# Mutational analysis of a minibinder against an iron-sulfur flavoprotein

The target was an iron-sulfur flavoprotein from Clostridiaceae.

Target sequence: MKVVAISCSPRVGGNCDKIIDRIITGILDGHKDAVVDKYKLSTMNINGCKACYSCKKGEGCIQKDDMQLLYGKLNDADLIIFASPIYMGHITGTGKNFMDRMFAYMKEHFEVTLPKGKKAIIVLTQGHQVESAYRRVADDLINFFNSYGIETVSQIIAAGLTLEVEDINKNVLEHAYRVGQKMVI

Starting binder sequence: MEYLEHIITFAIGAEQSEEYRDRNPATPESKPRRSPEAAIRRGAAALGLDPDALFSITIRRVRR

Predicted starting complex, target first:
Amino acid sequence: MKVVAISCSPRVGGNCDKIIDRIITGILDGHKDAVVDKYKLSTMNINGCKACYSCKKGEGCIQKDDMQLLYGKLNDADLIIFASPIYMGHITGTGKNFMDRMFAYMKEHFEVTLPKGKKAIIVLTQGHQVESAYRRVADDLINFFNSYGIETVSQIIAAGLTLEVEDINKNVLEHAYRVGQKMVI
Amino acid sequence: MEYLEHIITFAIGAEQSEEYRDRNPATPESKPRRSPEAAIRRGAAALGLDPDALFSITIRRVRR
């Protein structure tokens, strides 16, 4: 099982990273041959899409930045973990840059070149106490992945979080572990 | 003499990486004593890397 975990959080050791690490621990406990690559977008040089359309004529995006490493990993991945805090009602700007750069996988007439059969786990953290307050963000991510043939198999929403690590409900962390442990590819 | 080994690759840039092998004796339940997160911190410290500035981390387990 090849896993790519993408952290859209700018905060090091933050709640997104802790939830990702619980999923990874579950994966390694449940799947002997799992290989997990964890990326932090805030430390990578990933530019926005330039709308040049060169990817429609050739072998992917022509921009020579760190997104090129992610294209290779996404091609080979069985499971994608996508984690973002909700800031100002949306995912982070670096998370959105990543999403826009996936345009390179979409040919004219919406033909998708990404290999089929991939699964996703979506992780959202939010300060708002009501879990459903940003449901539209989760739904938008599910629809986004589905348009690339990626099935979202689990959503982990951690609500009511301040800036402190101890605030994550242990039930959320246990659930994250079990999602990773029980993952079927 | 069964061991569980976390093999961790720390990337500090697109073409700059270092490998660390975190060897753990197997428990009676055949689980490592150190979590993946703890193994990552131990490896970063041993290599003198700032875990907060890492580009990426690759981790897998090997049983012996």

All structures, and every gain, loss or neutral effect described here, were estimated by computation rather than measured.

## 1. Met1 to Asp and Ile57 to Glu

The first candidate changed binder Met1, a loop residue with no steady target contact, to Asp, and Ile57 to Glu. Ile57, in the third strand, formed a backbone hydrogen bond with target Lys38. The candidate scored far below the starting design, which remained the current lead, and could not be placed reliably on the target. Glutamate can make the same backbone bond, so its charge or the loss of a strand-favoring hydrophobic residue may have mattered, although the mutations were not separated.

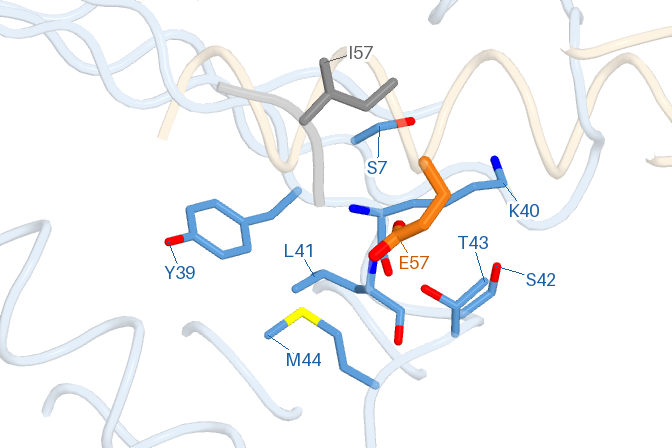
Ile57 to Glu, overlaid on the earlier pose, with the old side chain in gray, the new one in orange and target residues, including Tyr39, Lys40 and Met44, in blue. Here and below, any dashes link polar atoms that lie close in one sampled model; the description keeps to bonds found in a majority of the models.

## 2. Leu54 to Ser

Binder Leu54, a loop residue whose backbone hydrogen-bonded to target Thr43, was mutated to Ser. This was predicted to be severely damaging, and no convincing binding arrangement emerged. Since serine retains the backbone groups, the larger nonpolar side chain probably helped to seat the loop.

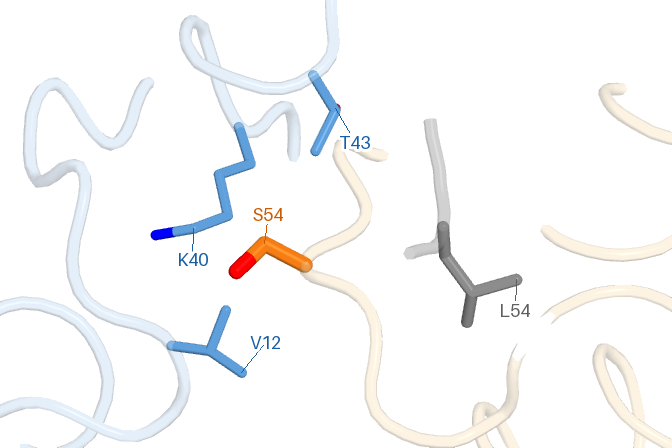
Leu54 to Ser, overlaid on the earlier pose beside target Val12, Lys40 and Thr43.

## 3. Glu37 to Leu and Ser56 to Trp

Binder Glu37, in the second helix and close to the like charge of target Asp21, became Leu, while Ser56, a third-strand residue resting against target Tyr39, became Trp. By the model, the candidate was less likely to bind than the current lead.

Leu37 packed against target Asp21 and made a backbone hydrogen bond to it, and Trp56 still met Tyr39. However, binder Pro36 and Ile59 both lost contact with target Leu28. That loss may have outweighed any relief of charge repulsion, though it could not be assigned to either mutation.

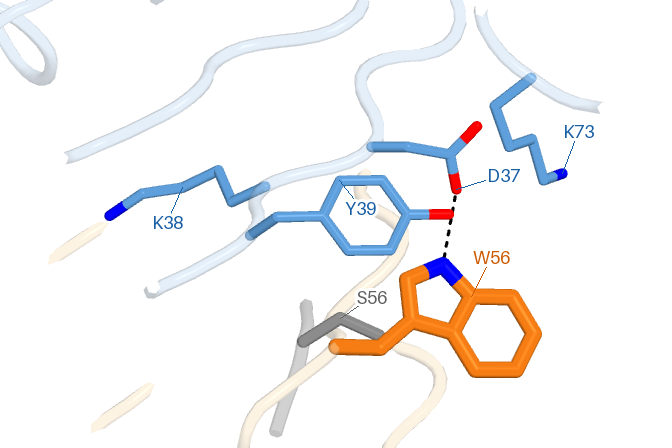
Ser56 to Trp, with target Asp37, Lys38, Tyr39 and Lys73.

## 4. Ile57 to Met

Binder Ile57, the backbone partner of target Lys38, was next changed to Met. The candidate scored far below the current lead and gave no dependable complex. Methionine is hydrophobic but, like glutamate, is flexible and lacks a β-branch. Both results were consistent with a need for isoleucine's shape to hold the strand in its pairing conformation.

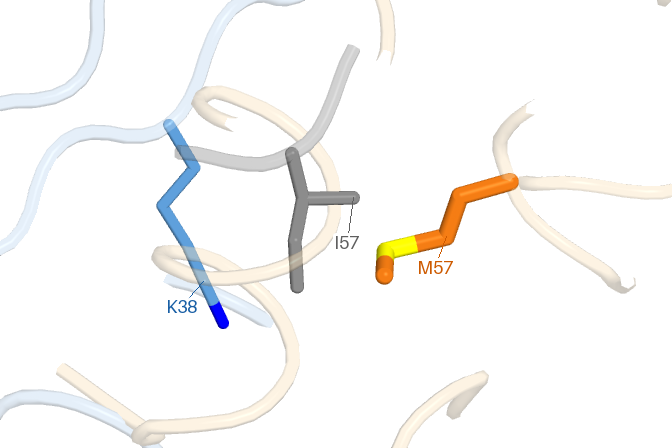
Ile57 to Met, superimposed on the earlier pose next to target Lys38.

## 5. Ser56 to Gly

Mutating binder Ser56 to Gly removed the small side chain that lay against target Tyr39. Predicted binding became much less likely, and the binder's position was left uncertain. Glycine probably loosened the strand as well as giving up side-chain contact, which would fit the milder decline of the candidate carrying tryptophan here.

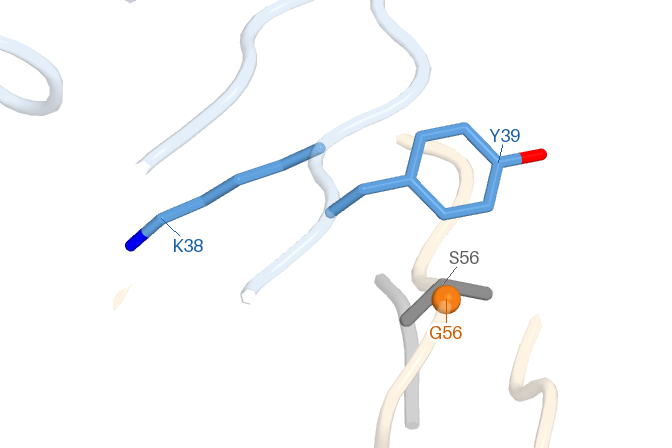
Ser56 to Gly, with target Lys38 and Tyr39.

## 6. Glu19 to His and Ala38 to Ser

This candidate combined Glu19 to His in the binder's second strand with Ala38 to Ser in its second helix. Neither original residue touched the target consistently. The pair was predicted to be strongly advantageous, and the candidate became the current lead.

The new residues also lacked steady contacts, but the interface shifted elsewhere. Binder Arg33 gained a salt bridge to target Asp29, and binder Glu37 met target Gly13. Binder Pro36 moved from target Thr25 and Leu28 to Asp21, while binder Asp52 stopped packing against target Val12. An indirect adjustment of the second helix was plausible, but neither mutation could be credited alone.

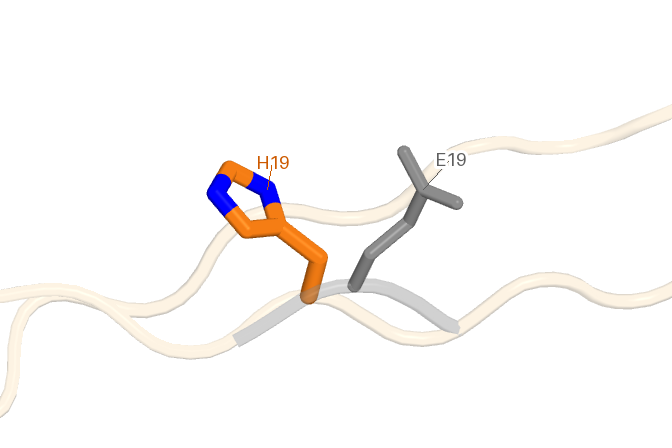
Glu19 to His, with the old binder overlaid on the new pose and no target residue near enough to draw.

## 7. Ile7 to Thr

Ile7, in the binder's first strand and without a persistent target contact, was mutated to Thr. The candidate scored above the current lead and replaced it.

Thr7 likewise stayed off the target. The salt bridge to target Asp29 passed from binder Arg33 to Arg34, and binder Pro36 gained packing against target Ile24. Threonine keeps the β-branch that suits a strand, and its smaller size may have let the fold settle differently.

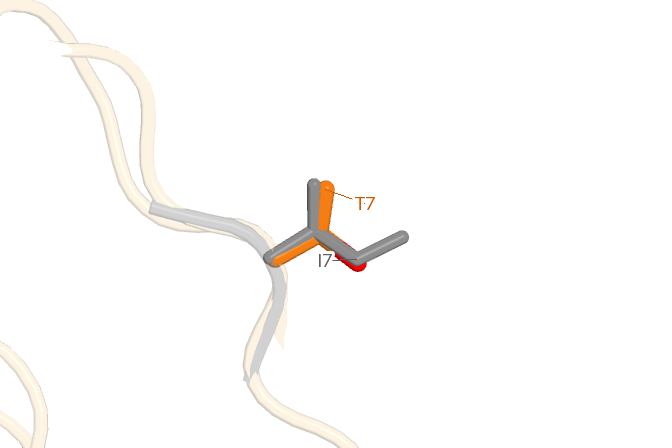
Ile7 to Thr, with no target residue close enough to show.

## 8. Arg41 to Tyr

Arg41, in the binder's second helix, only grazed target Val12 and Gly13 before its mutation to Tyr. The change was predicted to be highly damaging, with no well-defined placement on the target. Such light contacts did not explain the result, although a rigid ring may have fitted poorly where a flexible, charged chain had been.

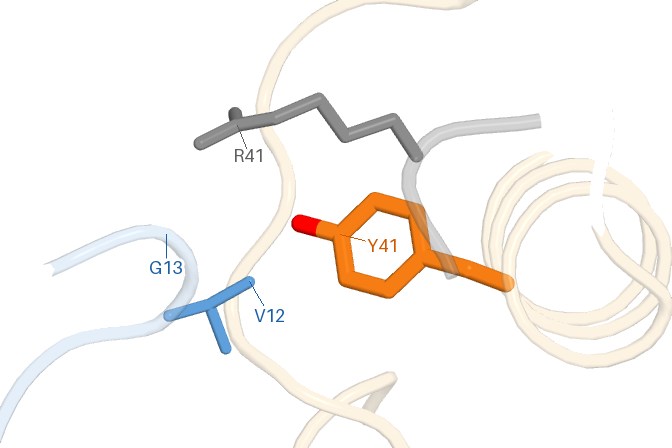
Arg41 to Tyr, overlaid on the earlier pose near target Val12 and Gly13.

## 9. Glu15 to Arg and Ala53 to Asp

Two binder loop residues were mutated: Glu15, which had no stable target contact, to Arg, and Ala53, which brushed target Thr43, to Asp. By the model, this candidate was far less likely to bind than the current lead, and it found no reliable docking position. A carboxylate just before the third strand may have disturbed the loop, but the charge reversal at position 15 could also have contributed.

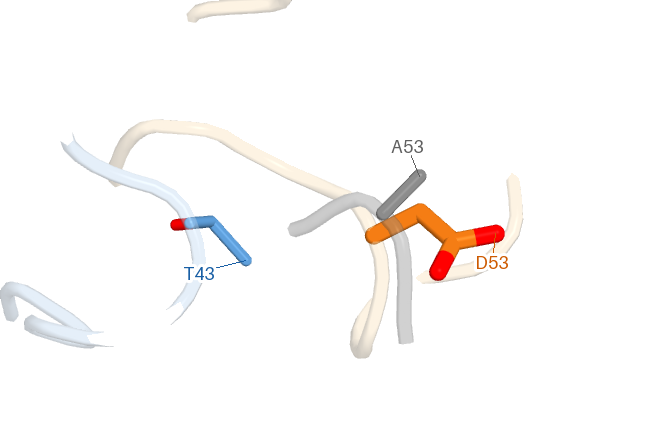
Ala53 to Asp, beside target Thr43.

## 10. Ile12 to Gly and Gly43 to Ala

The binder's first strand received Ile12 to Gly, and its second helix Gly43 to Ala. Neither site had engaged the target steadily. The pair was predicted to be tolerated, scoring about level with the current lead, and was not carried forward.

The new residues made no lasting contacts either. Packing was lost between binder Pro36 and target Ile24, and between binder Pro51 and target Val12, suggesting that these contacts were dispensable or that their loss was offset.

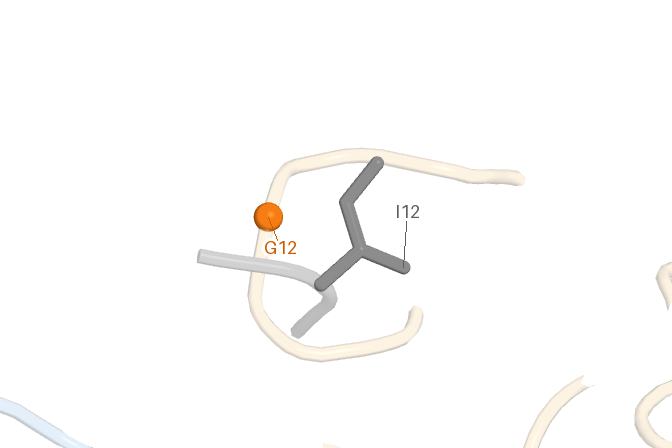
Ile12 to Gly, with no target residue within drawing range.

## 11. Ser35 to Asp and Gly43 to Ala

Gly43 to Ala was then paired with Ser35 to Asp, in the loop before the binder's second helix. Neither original residue had a regular partner on the target. The candidate scored far below the current lead, and its bound arrangement was unresolved.

The earlier tolerance of Ala43 cast suspicion on Asp35, without isolating it. Neighboring binder residues already lay near target Asp21 and Asp29, so added negative charge might have been repelled.

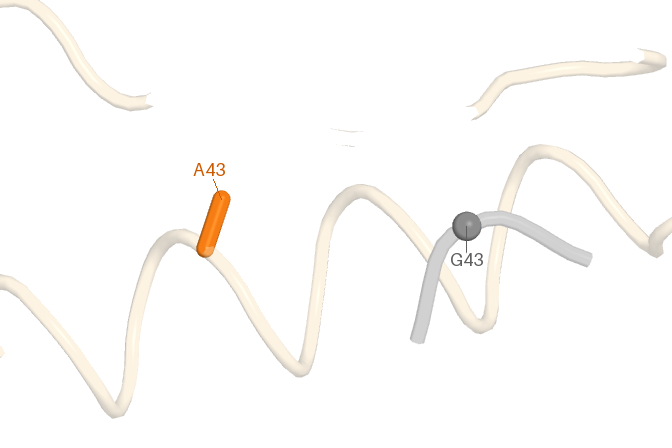
Gly43 to Ala, superimposed on the earlier pose, with no target residue near enough to appear.

## 12. Phe55 to Leu and Arg61 to Lys

This candidate carried Phe55 to Leu and Arg61 to Lys in the binder's third strand. Phe55 had nestled against target Tyr39, Met44, Asp66 and Leu69 and paired with the backbone of Lys40. Arg61 had hydrogen-bonded to the backbone of target Leu28 and leaned on Lys32. Predicted binding was essentially unchanged, and the current lead was retained.

Leu55 kept the backbone bond and packed against target Thr43 and Met44, while Lys61 reproduced the arginine's contacts. Binder Asp52 also gained a backbone hydrogen bond to target Thr43. Conserving hydrophobicity at one site and a long hydrogen-bond donor at the other apparently sufficed.

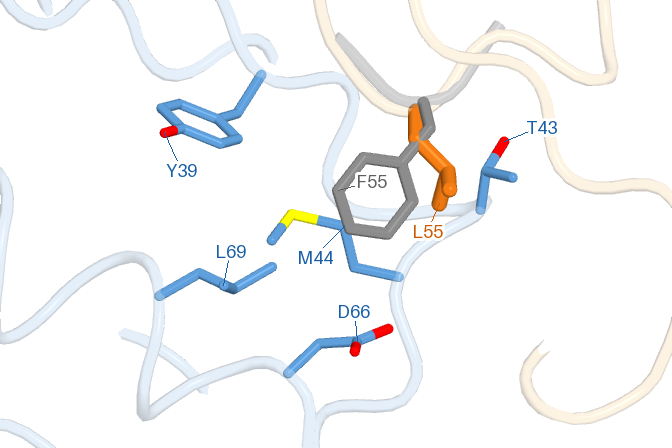
Phe55 to Leu, among target Tyr39, Thr43, Met44, Asp66 and Leu69.

## 13. Arg60 to Gln

Binder Arg60, a third-strand residue in marginal contact with target Ala34 and Val35, was changed to Gln. The mutation was predicted to be very damaging.

Gln60 packed against target Val35, and binder Pro36, Glu37 and Arg61 gained packing with target Thr25, Asp21 and Leu28, respectively. Meanwhile, binder Arg34 lost its salt bridge to target Asp29, and binder Pro36 and Glu37 left target Asp21 and Gly13. This partly resembled the starting arrangement, so the arginine's charge may have helped to orient the binder on an acidic surface.

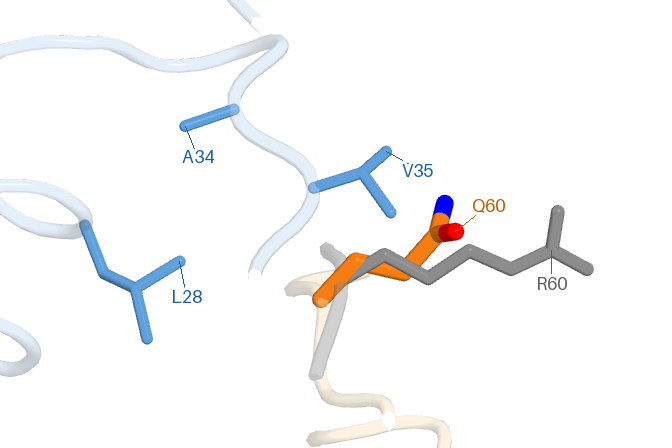
Arg60 to Gln, with target Leu28, Ala34 and Val35.

## 14. Gln16 to Arg and Pro28 to Glu

Gln16 to Arg, in the binder's second strand, was combined with Pro28 to Glu, in its first helix. Both original residues lacked sustained target contact. By the model, the candidate was more likely to bind, and it became the current lead.

Arg16 found no steady partner, and Glu28 sat near the like charge of target Asp29, which would ordinarily be unfavorable. Binder Lys31, however, gained packing against target Thr25. Replacing proline may have let the helix settle closer, but the contributions of the two mutations remained unknown.

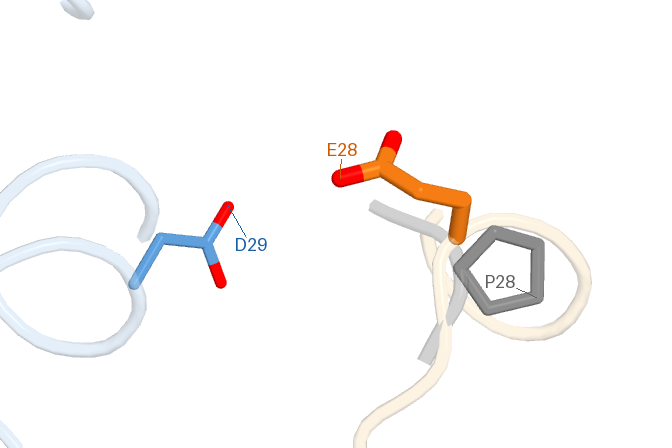
Pro28 to Glu, near target Asp29.

## 15. Tyr3 to Phe and Ala53 to Asp

Binder Tyr3, a first-strand residue with no consistent target contact, became Phe, and Ala53, lightly touching target Thr43, became Asp. The candidate scored far below the current lead.

Phe3 stayed off the interface, and Asp53 still only skimmed Thr43. Elsewhere, binder Glu28 moved away from target Asp29, and binder Lys31 lost both its packing against target Thr25 and a salt bridge to Asp29. Both candidates containing Asp53 thus fared badly, suggesting that it suited this loop poorly, although it was never tested alone.

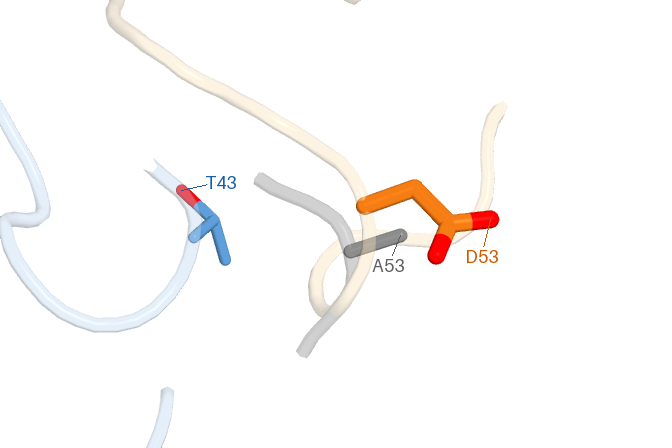
Ala53 to Asp, shown with target Thr43.

## The resulting design and the target's preferences

The best design was candidate 14, which carried Ile7 to Thr, Gln16 to Arg, Glu19 to His, Pro28 to Glu and Ala38 to Ser. It scored far above the starting design, and its interface was predicted with confidence.

Final binder sequence: MEYLEHTITFAIGAERSEHYRDRNPATEESKPRRSPESAIRRGAAALGLDPDALFSITIRRVRR

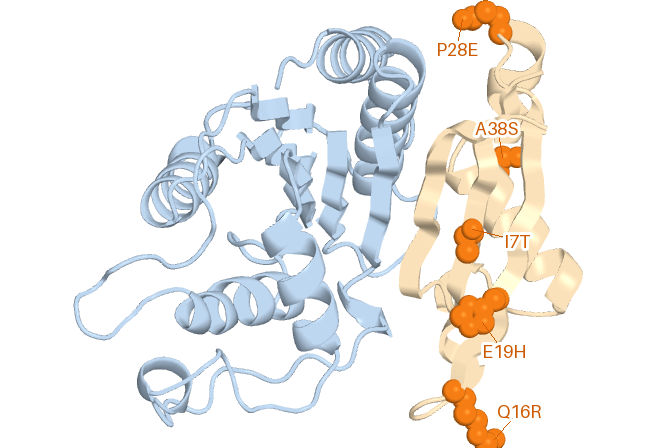
The whole final complex, with the target in pale blue, the binder in pale orange and side chains that differ from the start as orange spheres.

The predictions favored a binder strand whose residues 55, 57 and 59 paired with the backbone of target Lys40, Lys38 and Val36. They favored β-branched isoleucine at binder position 57, serine over glycine at 56, and leucine at 54 against target Val12 and Lys40. Position 55 accepted hydrophobic Phe or Leu against target Met44, and position 61 accepted Arg or Lys as a donor to the backbone of target Leu28. Binder Thr58 hydrogen-bonded to target Asp37 and binder Ile59 covered target Leu28, though neither was varied.

Beside the strand, the preferred model placed the binder's basic Lys31 and Arg34 against target Asp29, and its Pro36 against target Asp21 and Ile24. The predictions also favored keeping binder Arg41 and Arg60 despite their sparse contacts and, less certainly, avoiding aspartate at positions 35 and 53 and the combination of Leu37 with Trp56. Every predicted gain came from mutating residues that had no steady target contact, while leaving the sequence of the paired strand intact.